# Edits to a minibinder against holo-[acyl-carrier-protein] synthase

The starting design was a 71-residue minibinder set against holo-[acyl-carrier-protein] synthase from the Terrabacteria group. Every structure and binding effect described here was computed, not measured.

Target sequence: MKIGIDITHLEDFTHFDESAVGVVFSPREWTEVDEHPNHLACKAGRFAAKEAVLKVLECGLGEIELVEIEILKAPSGKPCVTLSGRALESFHRHALNQLELSISHHRDYAVAVAVAAP

Starting design: MEYFFLFKIRKGDKKNIIVKKGKTAKEALKKAGEAIGENFDRAEVVLLKKEGYTYTFKVDEYSVPAYKVRQ

Structure prediction before any mutation:
């Protein structure tokens, strides 16, 4: 079992714009985060979640792309993570088969936890 | 040819995460400073992505001189 956690400040994303599409967020992810009424919390939370997943994979950004860790809202309203490309390859190399994600924010901070298991 | 740069930009305890396009890291960093509208002490380049391609990129840290926001 592997655990990753990351915390990020909402205001870090004050100048974060559509230039991030294809770099940090997929187009589908961007639609969700940019259109969210509390877009800074959403951007910060989803970014923290990607960082938490990178910690689970023990990977740096040069080894995988952030868009390969796609986080979208499930019909239930909960964040759901999908891995592709090198992120998925790394996940399997660690003999992992399950990945769960939790994101929360309070005031100026967002926190994300990623838990992976065989 | 232009690249995308993900910067983590710091001044004291303040941080900005921003993506800008440029032919070089310095060009893109100038655009980031203009968008933020204030001087900064450090910039870390976290990711380099070429349009239409994927690069493996080492994280570099720049020490930059005070950046003037008045243009």
């Amino acid at each position: 079992m592997k655990i990753g956690i990351d915390i990020t400040h909402l205001e870090d994303f004050t100048h974060f714009d559509e230039s991030a599409v294809g770099v940090v967020f997929s187009p589908r992810e961007w639609t969700e985060v940019d259109e969210h009424p509390n877009h800074l919390a959403c951007k910060a939370g989803r970014f923290a979640a990607k960082e938490a997943v990178l910690k689970v994979l023990e990977c740096g950004l040069g080894e995988i792309e952030l868009v390969e860790i796609e986080i979208l809202k499930a019909p239930s309203g909960k964040p759901c993570v999908t891995l592709s490309g090198r992120a998925l390859e790394s996940f399997h190399r660690h003999a992992l088969n399950q990945l769960e994600l939790s994101i929360s924010h309070h005031r100026d901070y967002a926190v994300a936890v990623a838990v992976a298991a065989p | 040819m232009e690249y995308f740069f993900l910067f983590k930009i710091r001044k004291g305890d303040k941080k900005n995460i921003i993506v800008k396009k440029g032919k070089t890291a310095k060009e893109a960093l100038k655009k980031a400073g203009e968008a933020i509208g204030e001087n900064f002490d450090r910039a870390e380049v976290v990711l380099l992505k070429k349009e239409g391609y994927t690069y493996t990129f080492k994280v570099d840290e720049y020490s930059v001189p005070a950046y003037k926001v008045r243009q």

The binder's second strand lay along the target, with Ile17 hydrogen-bonded backbone to backbone with target Asp12 and packed against target Phe13 and Phe16. Binder Phe4, Leu6 and Val19 covered target Val23 and Val24, while binder lysines paired with target Asp12, Asp17, Glu51 and Glu65.

Each design was compared with its parent, the best design up to that point. Residues belong to the binder unless marked as the target's.

## Design 1: F4N/K49F

Phe4 and Lys49 both touched target Val23, and Lys49 also bonded to target Gly22 and Glu65. Replacing them was predicted to leave binding about unchanged, and the parent was kept. Asn4 still met Val23 of the target, while Phe49 only grazed its Glu65, suggesting that the lysine's salt bridge was dispensable.

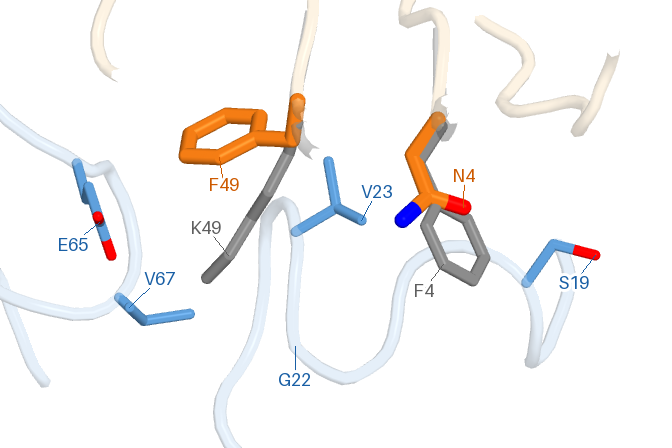
K49F and F4N near target Gly22, Val23 and Glu65, with old side chains in gray, new ones in orange and target residues in blue. Each close-up shows one of several predicted models, with close polar atoms joined by dashes; the text follows the consensus of the predictions, so the two can differ.

## Design 2: N16Q/V46L/F57Q

Asn16 brushed target Glu11, Asp12 and His15, Val46 rested on target Leu61, and Phe57 grazed target Gly62. The edits were expected to enhance affinity greatly, and this design became the parent. Gln16 hydrogen-bonded to the backbone of target Glu11 and His15, plausibly through its longer reach. Leu46 kept its position's contact, Gln57 had no steady partner, and Thr56 gained bonds to target Glu65, so the credit could not be assigned to one edit.

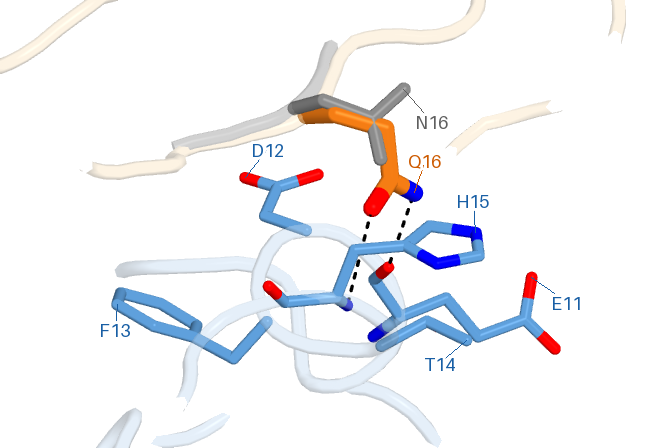
N16Q beside target Glu11, Asp12 and His15.

## Design 3: F4N/T54I/P65T

Phe4 lay on target Val23, while Thr54 and Pro65 had no steady target contact. This design came out ahead in the prediction and was carried forward. Asn4 kept the contact, Ile54 just reached target Leu61, and Thr65 stayed clear. The binder shifted, restoring the salt bridge from Lys8 to target Glu51 and the packing of Ile17 and Val19 that the previous step had lost. That reseating may have outweighed the contacts given up by Gln16, Lys20 and Leu46.

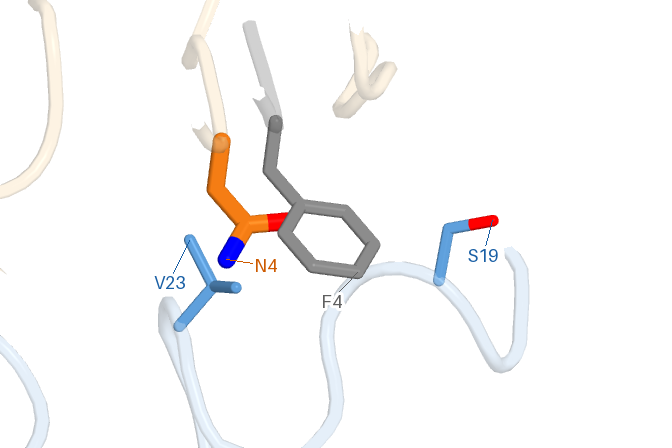
F4N beside target Ser19 and Val23.

## Design 4: N4H/L6V/I17A

Asn4 touched target Val23, Leu6 met target Phe47, and Ile17 nestled against target Asp12, Phe13, Phe16 and Phe47. The variant was expected to be a much weaker binder. It could not be placed reliably, perhaps because two shortened side chains left the aromatic patch poorly filled.

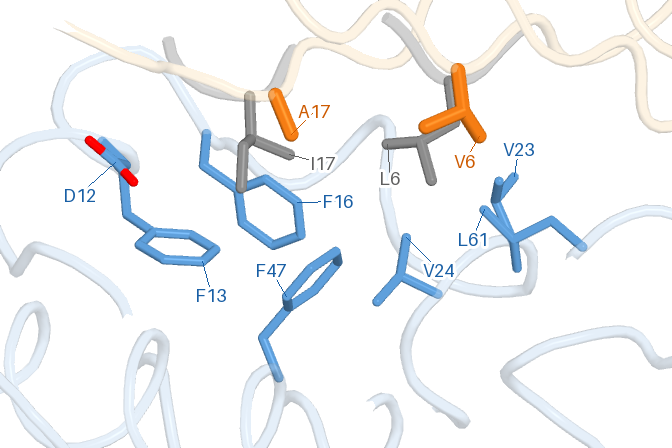
I17A and L6V, laid onto the parent's pose, near target Phe13, Phe16 and Phe47.

## Design 5: D60S/Y67D

Asp60 lay away from the interface, and Tyr67 leaned on target Leu61. Changing both was predicted to weaken binding sharply. Neither new residue held the target, the binder moved, and Lys8 lost its salt bridge. A short, charged aspartate was probably a poor substitute for a ring against leucine.

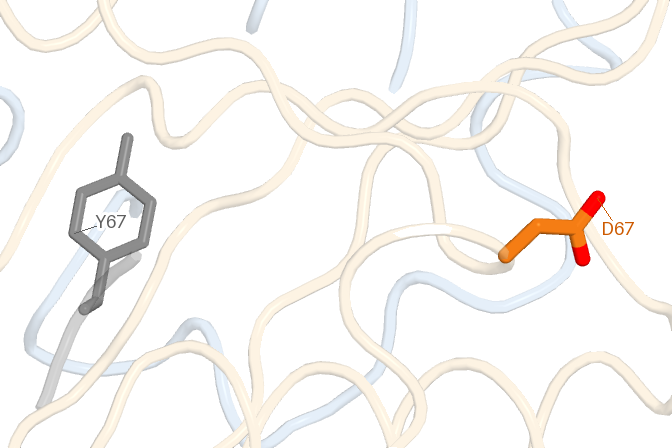
Y67D, with the old binder laid onto the new pose and no target residue near enough to draw.

## Design 6: I17L/I18L/R70N

Ile17 sat on the target's phenylalanines and Ile18 on its His15. Arg70 bonded to target Gly62 and Glu65 and lay against target Arg86. In the prediction, this design fell far behind. Both leucines preserved the isoleucines' contacts, but Asn70 scarcely reached the target, making the loss of the long arginine the likelier cause.

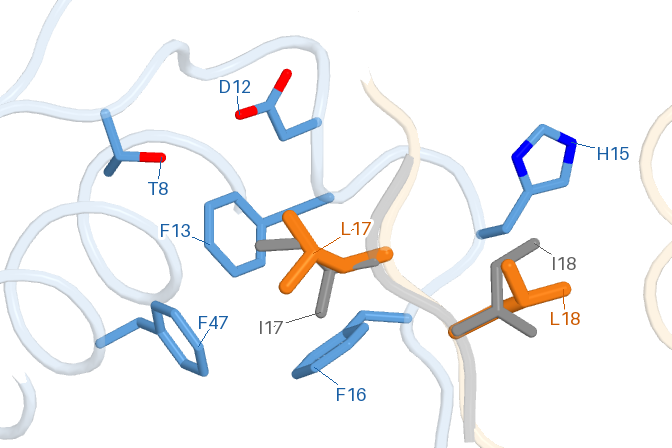
I17L and I18L among target Phe13, His15, Phe16 and Phe47.

## Design 7: K15Q/A35F/V69L

Lys15 formed a salt bridge with target Asp12, the Ala35 backbone bonded to target His15, and Val69 touched target Val23. These edits were expected to reduce affinity. Gln15 offered only a neutral hydrogen bond, Phe35 traded the backbone bond for packing, and Leu69 kept its partner. Arg70 also lost its bond to target Gly62, so several weakened polar contacts may have added up.

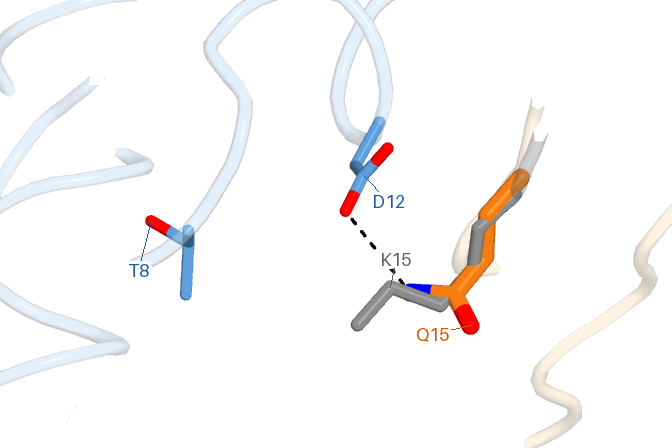
K15Q beside target Thr8 and Asp12.

## Design 8: V19Y/A35Y

Val19 fitted against target Ser19, Ala20 and Val23, and Ala35 bonded to target His15. With tyrosine at both positions, a far weaker binder was expected. No dependable pose emerged, possibly because the rings were too bulky for sites that had held small residues.

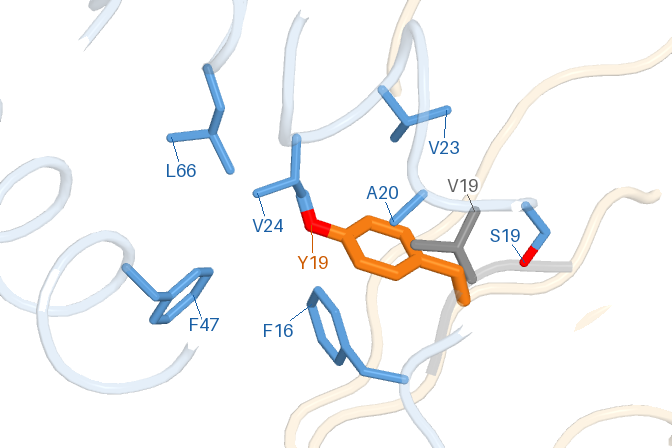
V19Y near target Ser19, Ala20 and Val23.

## Design 9: L6F/V19E/I36F

Leu6 contacted target Phe47, Val19 the surface around target Ala20, and Ile36 target His15. The prediction put this variant well behind the parent. Its position on the target was uncertain. Burying a glutamate on a largely nonpolar surface would be costly, though the new rings may also have crowded the interface.

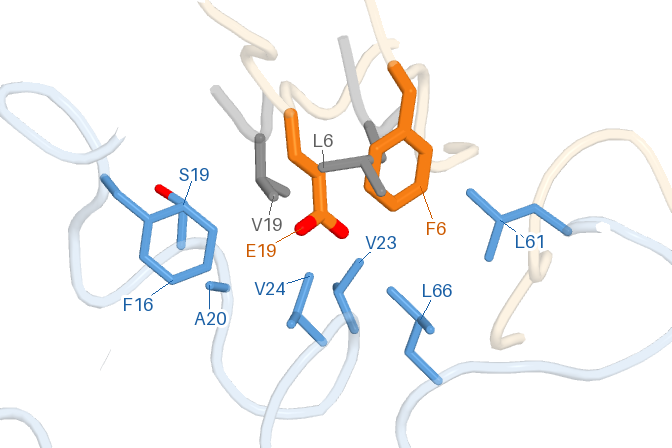
V19E and L6F, laid onto the parent's pose, near target Phe16, Ala20, Val23 and Val24.

## Design 10: K15D/K20Y/V69Y

Lys15 paired with target Asp12, Lys20 skimmed target Asp17, and Val69 met target Val23. The edits were predicted to weaken binding considerably. Asp15 now faced a like charge, neither tyrosine found a steady partner, and the binder shifted. Repulsion from target Asp12 was a likely contributor.

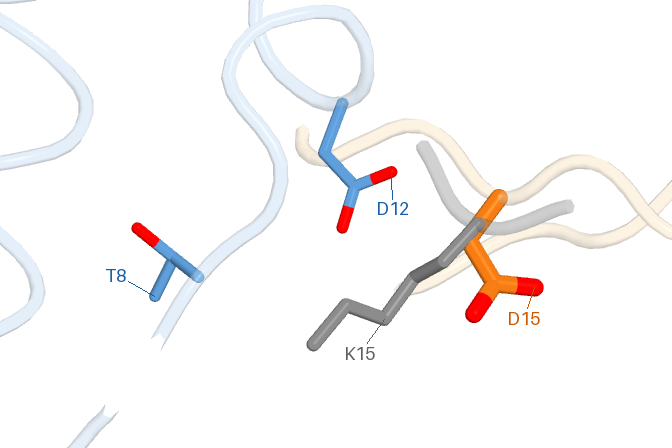
K15D beside target Thr8 and Asp12.

## Design 11: K8L/I17L/R70K

Lys8 paired with target Glu51, Ile17 occupied the aromatic patch, and Arg70 bonded to target Gly62 and Glu65. A large reduction in affinity was expected. Leu17 kept its contacts, but Leu8 made none, and Lys70 lost the bond to target Gly62 while staying near target Arg86. The missing salt bridge and hydrogen bond could both have mattered.

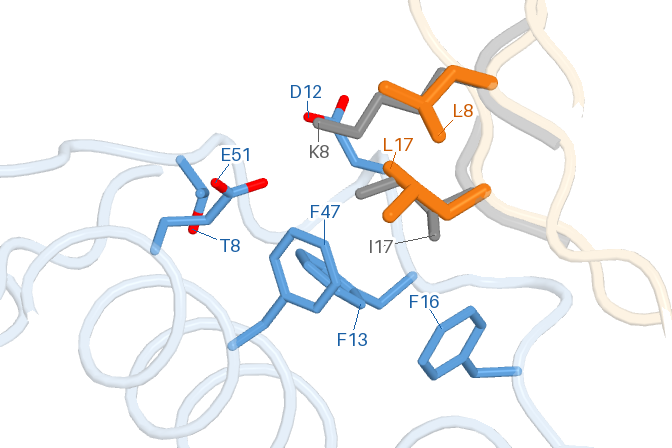
I17L and K8L near target Phe13, Phe16, Phe47 and Glu51.

## Design 12: Y53R/A66V

Neither Tyr53 nor Ala66 touched the target steadily. The pair of edits was predicted to strengthen binding, and this design became the parent. Arg53 only brushed target Gly62 and Val66 made no steady contact, so their contacts did not explain the gain.

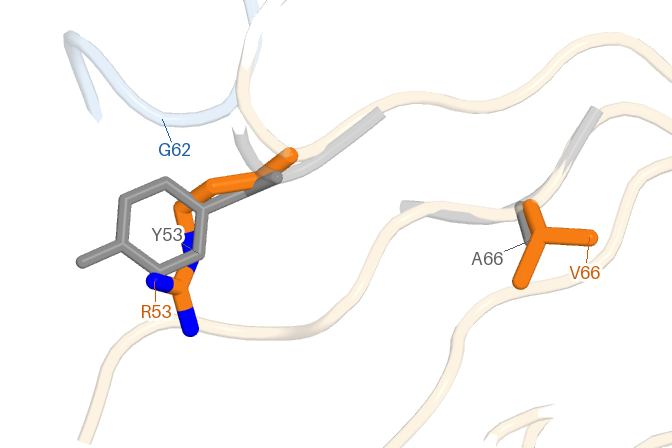
Y53R and A66V, with target Gly62.

## Design 13: Q16E/I17Y

Gln16 bonded to the backbone of target Glu11 and lay on target His15, next to Ile17 on the aromatic patch. This variant was expected to be a weaker binder. Glu16 bonded to target His15 instead, and Tyr17 retained the isoleucine's partners, but Lys8 lost its salt bridge. Added negative charge near target Glu11 and Asp12 may have been unfavorable, as may the larger ring.

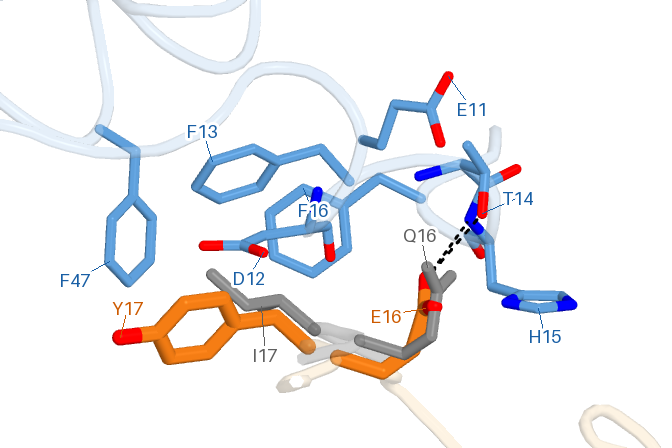
I17Y and Q16E near target Glu11, Asp12, His15 and Phe16.

## Design 14: Q16Y/I36Y/Y67I

Gln16 bonded to target Glu11, and Ile36 touched target His15. In this parent, Tyr67 lay across target Leu61, Gly62 and Glu65, hydrogen-bonding to the last two. The design came out far behind in the prediction. The binder shifted, and although Tyr36 kept its contact, Tyr16 only grazed target Asp12 and Ile67 held only target Leu61. Hydrogen bonds lost at both sites probably contributed.

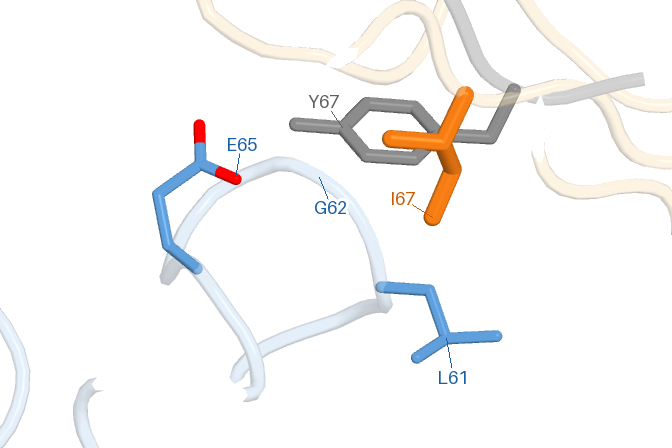
Y67I beside target Leu61, Gly62 and Glu65.

## Design 15: I17L/R70N

Ile17 covered the target's phenylalanines, and Arg70 bonded to target Gly62 while resting on target Glu65 and Arg86. These edits were expected to reduce affinity steeply. Leu17 again matched the old contacts, whereas Asn70 was nearly out of reach. This pointed toward the arginine, although a cost from the leucine's different shape could not be excluded.

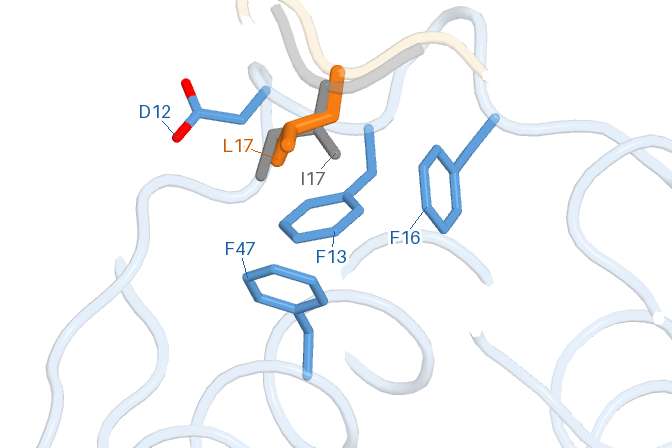
I17L among target Asp12, Phe13, Phe16 and Phe47.

## Design 16: L6I/K8L/K15E

Leu6 lightly touched target Val24, Leu61 and Leu66, while Lys8 and Lys15 paired with target Glu51 and Asp12, respectively. Binding was predicted to weaken greatly. Ile6 met target Val23, but Leu8 lost contact and Glu15 set a negative charge against target Asp12. Removing both salt bridges was the most plausible cause.

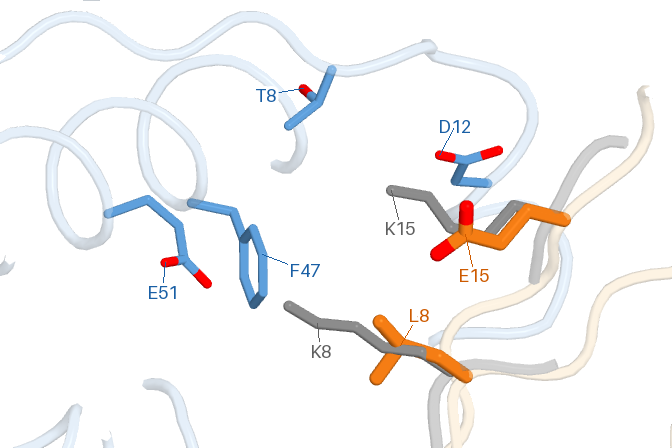
K15E and K8L near target Asp12, Phe47 and Glu51.

## Design 17: Q16N/K26R

Gln16 engaged target Glu11 and His15, whereas Lys26 had no steady partner. The variant came out behind in the prediction. Arg26 stayed clear of the target, Asn16 made only glancing contacts, and Tyr67 lost part of its hold. The shorter amide was probably unable to reach the target backbone, consistent with design 2.

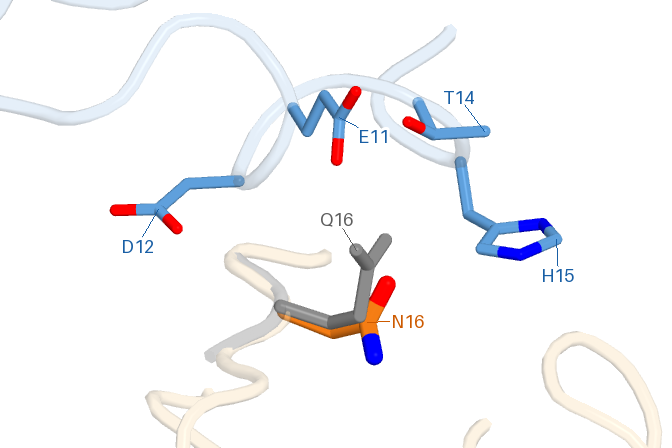
Q16N beside target Glu11, Asp12 and His15.

## Design 18: K15Y/R70M

Lys15 paired with target Asp12, and Arg70 engaged target Gly62, Glu65 and Arg86. A much weaker binder was expected from replacing them. Tyr15 kept the packing without the salt bridge, and Met70 merely skimmed target Glu65, suggesting that bulk could not replace the charged, hydrogen-bonding groups.

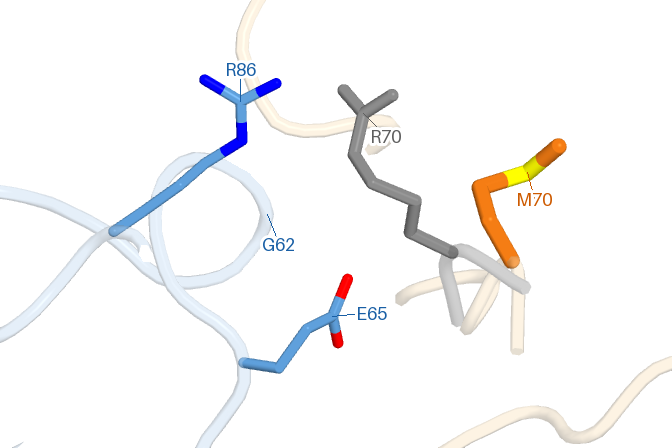
R70M near target Gly62, Glu65 and Arg86.

## Design 19: N4S/L6K/Y67W

Asn4 touched target Val23, Leu6 brushed the target's nonpolar surface, and Tyr67 bonded to target Gly62 and Glu65. The edits were predicted to weaken binding severely. No reliable placement was found. Lys6 would have put a charge among hydrophobic residues, and Trp67 was larger than tyrosine and lacked its hydroxyl.

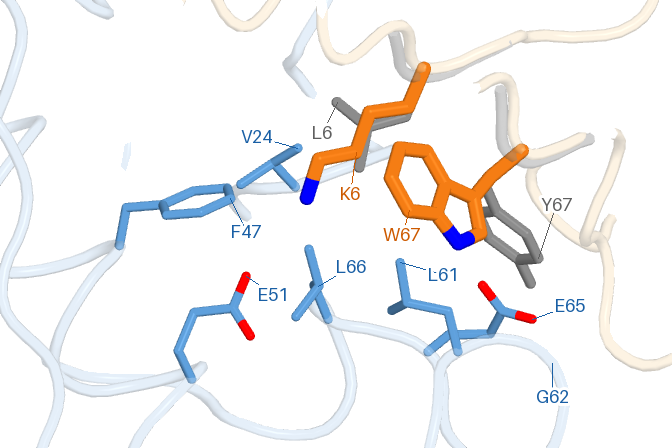
Y67W and L6K, laid onto the parent's pose, near target Val24, Leu61, Gly62 and Glu65.

## The final design

Design 12 was the best overall. It carried F4N/N16Q/V46L/Y53R/T54I/F57Q/P65T/A66V, had a confidently modelled interface, and was expected to be a far stronger binder than the starting design.

Final sequence: MEYNFLFKIRKGDKKQIIVKKGKTAKEALKKAGEAIGENFDRAEVLLLKKEGRIYTQKVDEYSVTVYKVRQ

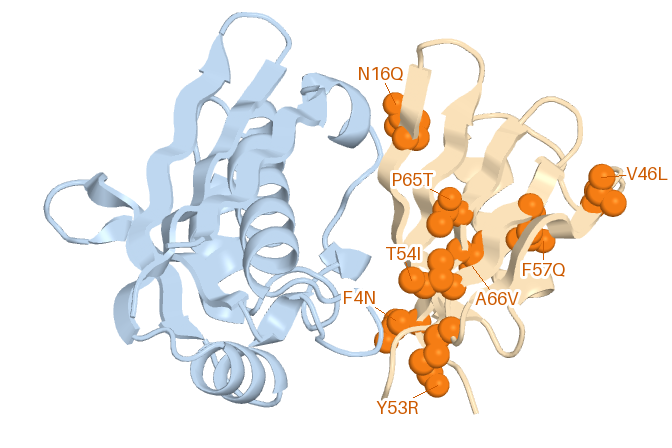
The final complex, with the target in pale blue, the binder in pale orange and side chains that differ from the start as orange spheres.

## What the target wants from a binder

Because edits always came in groups, preferences at single positions remained inferences. The predictions favored a second strand bonded to the backbone of target Asp12, with Ile17 on target Phe13, Phe16 and Phe47 and a compact, nonpolar Val19 against target Ala20 and Val23. Around this core, they favored lysines at 8 and 15 for target Glu51 and Asp12, and a glutamine at 16 long enough to reach the backbone of target Glu11. Near target Leu61, Gly62 and Glu65, they favored Tyr67 and Arg70, which combined packing with hydrogen bonds, despite the arginine's closeness to target Arg86.

The predictions disfavored designs with acidic residues at 15 or 16, charges at 6 or 19, a bulky ring at 19, or smaller side chains at 6 and 17 together. Every design that replaced Lys8, Lys15, Tyr67 or Arg70 came out behind.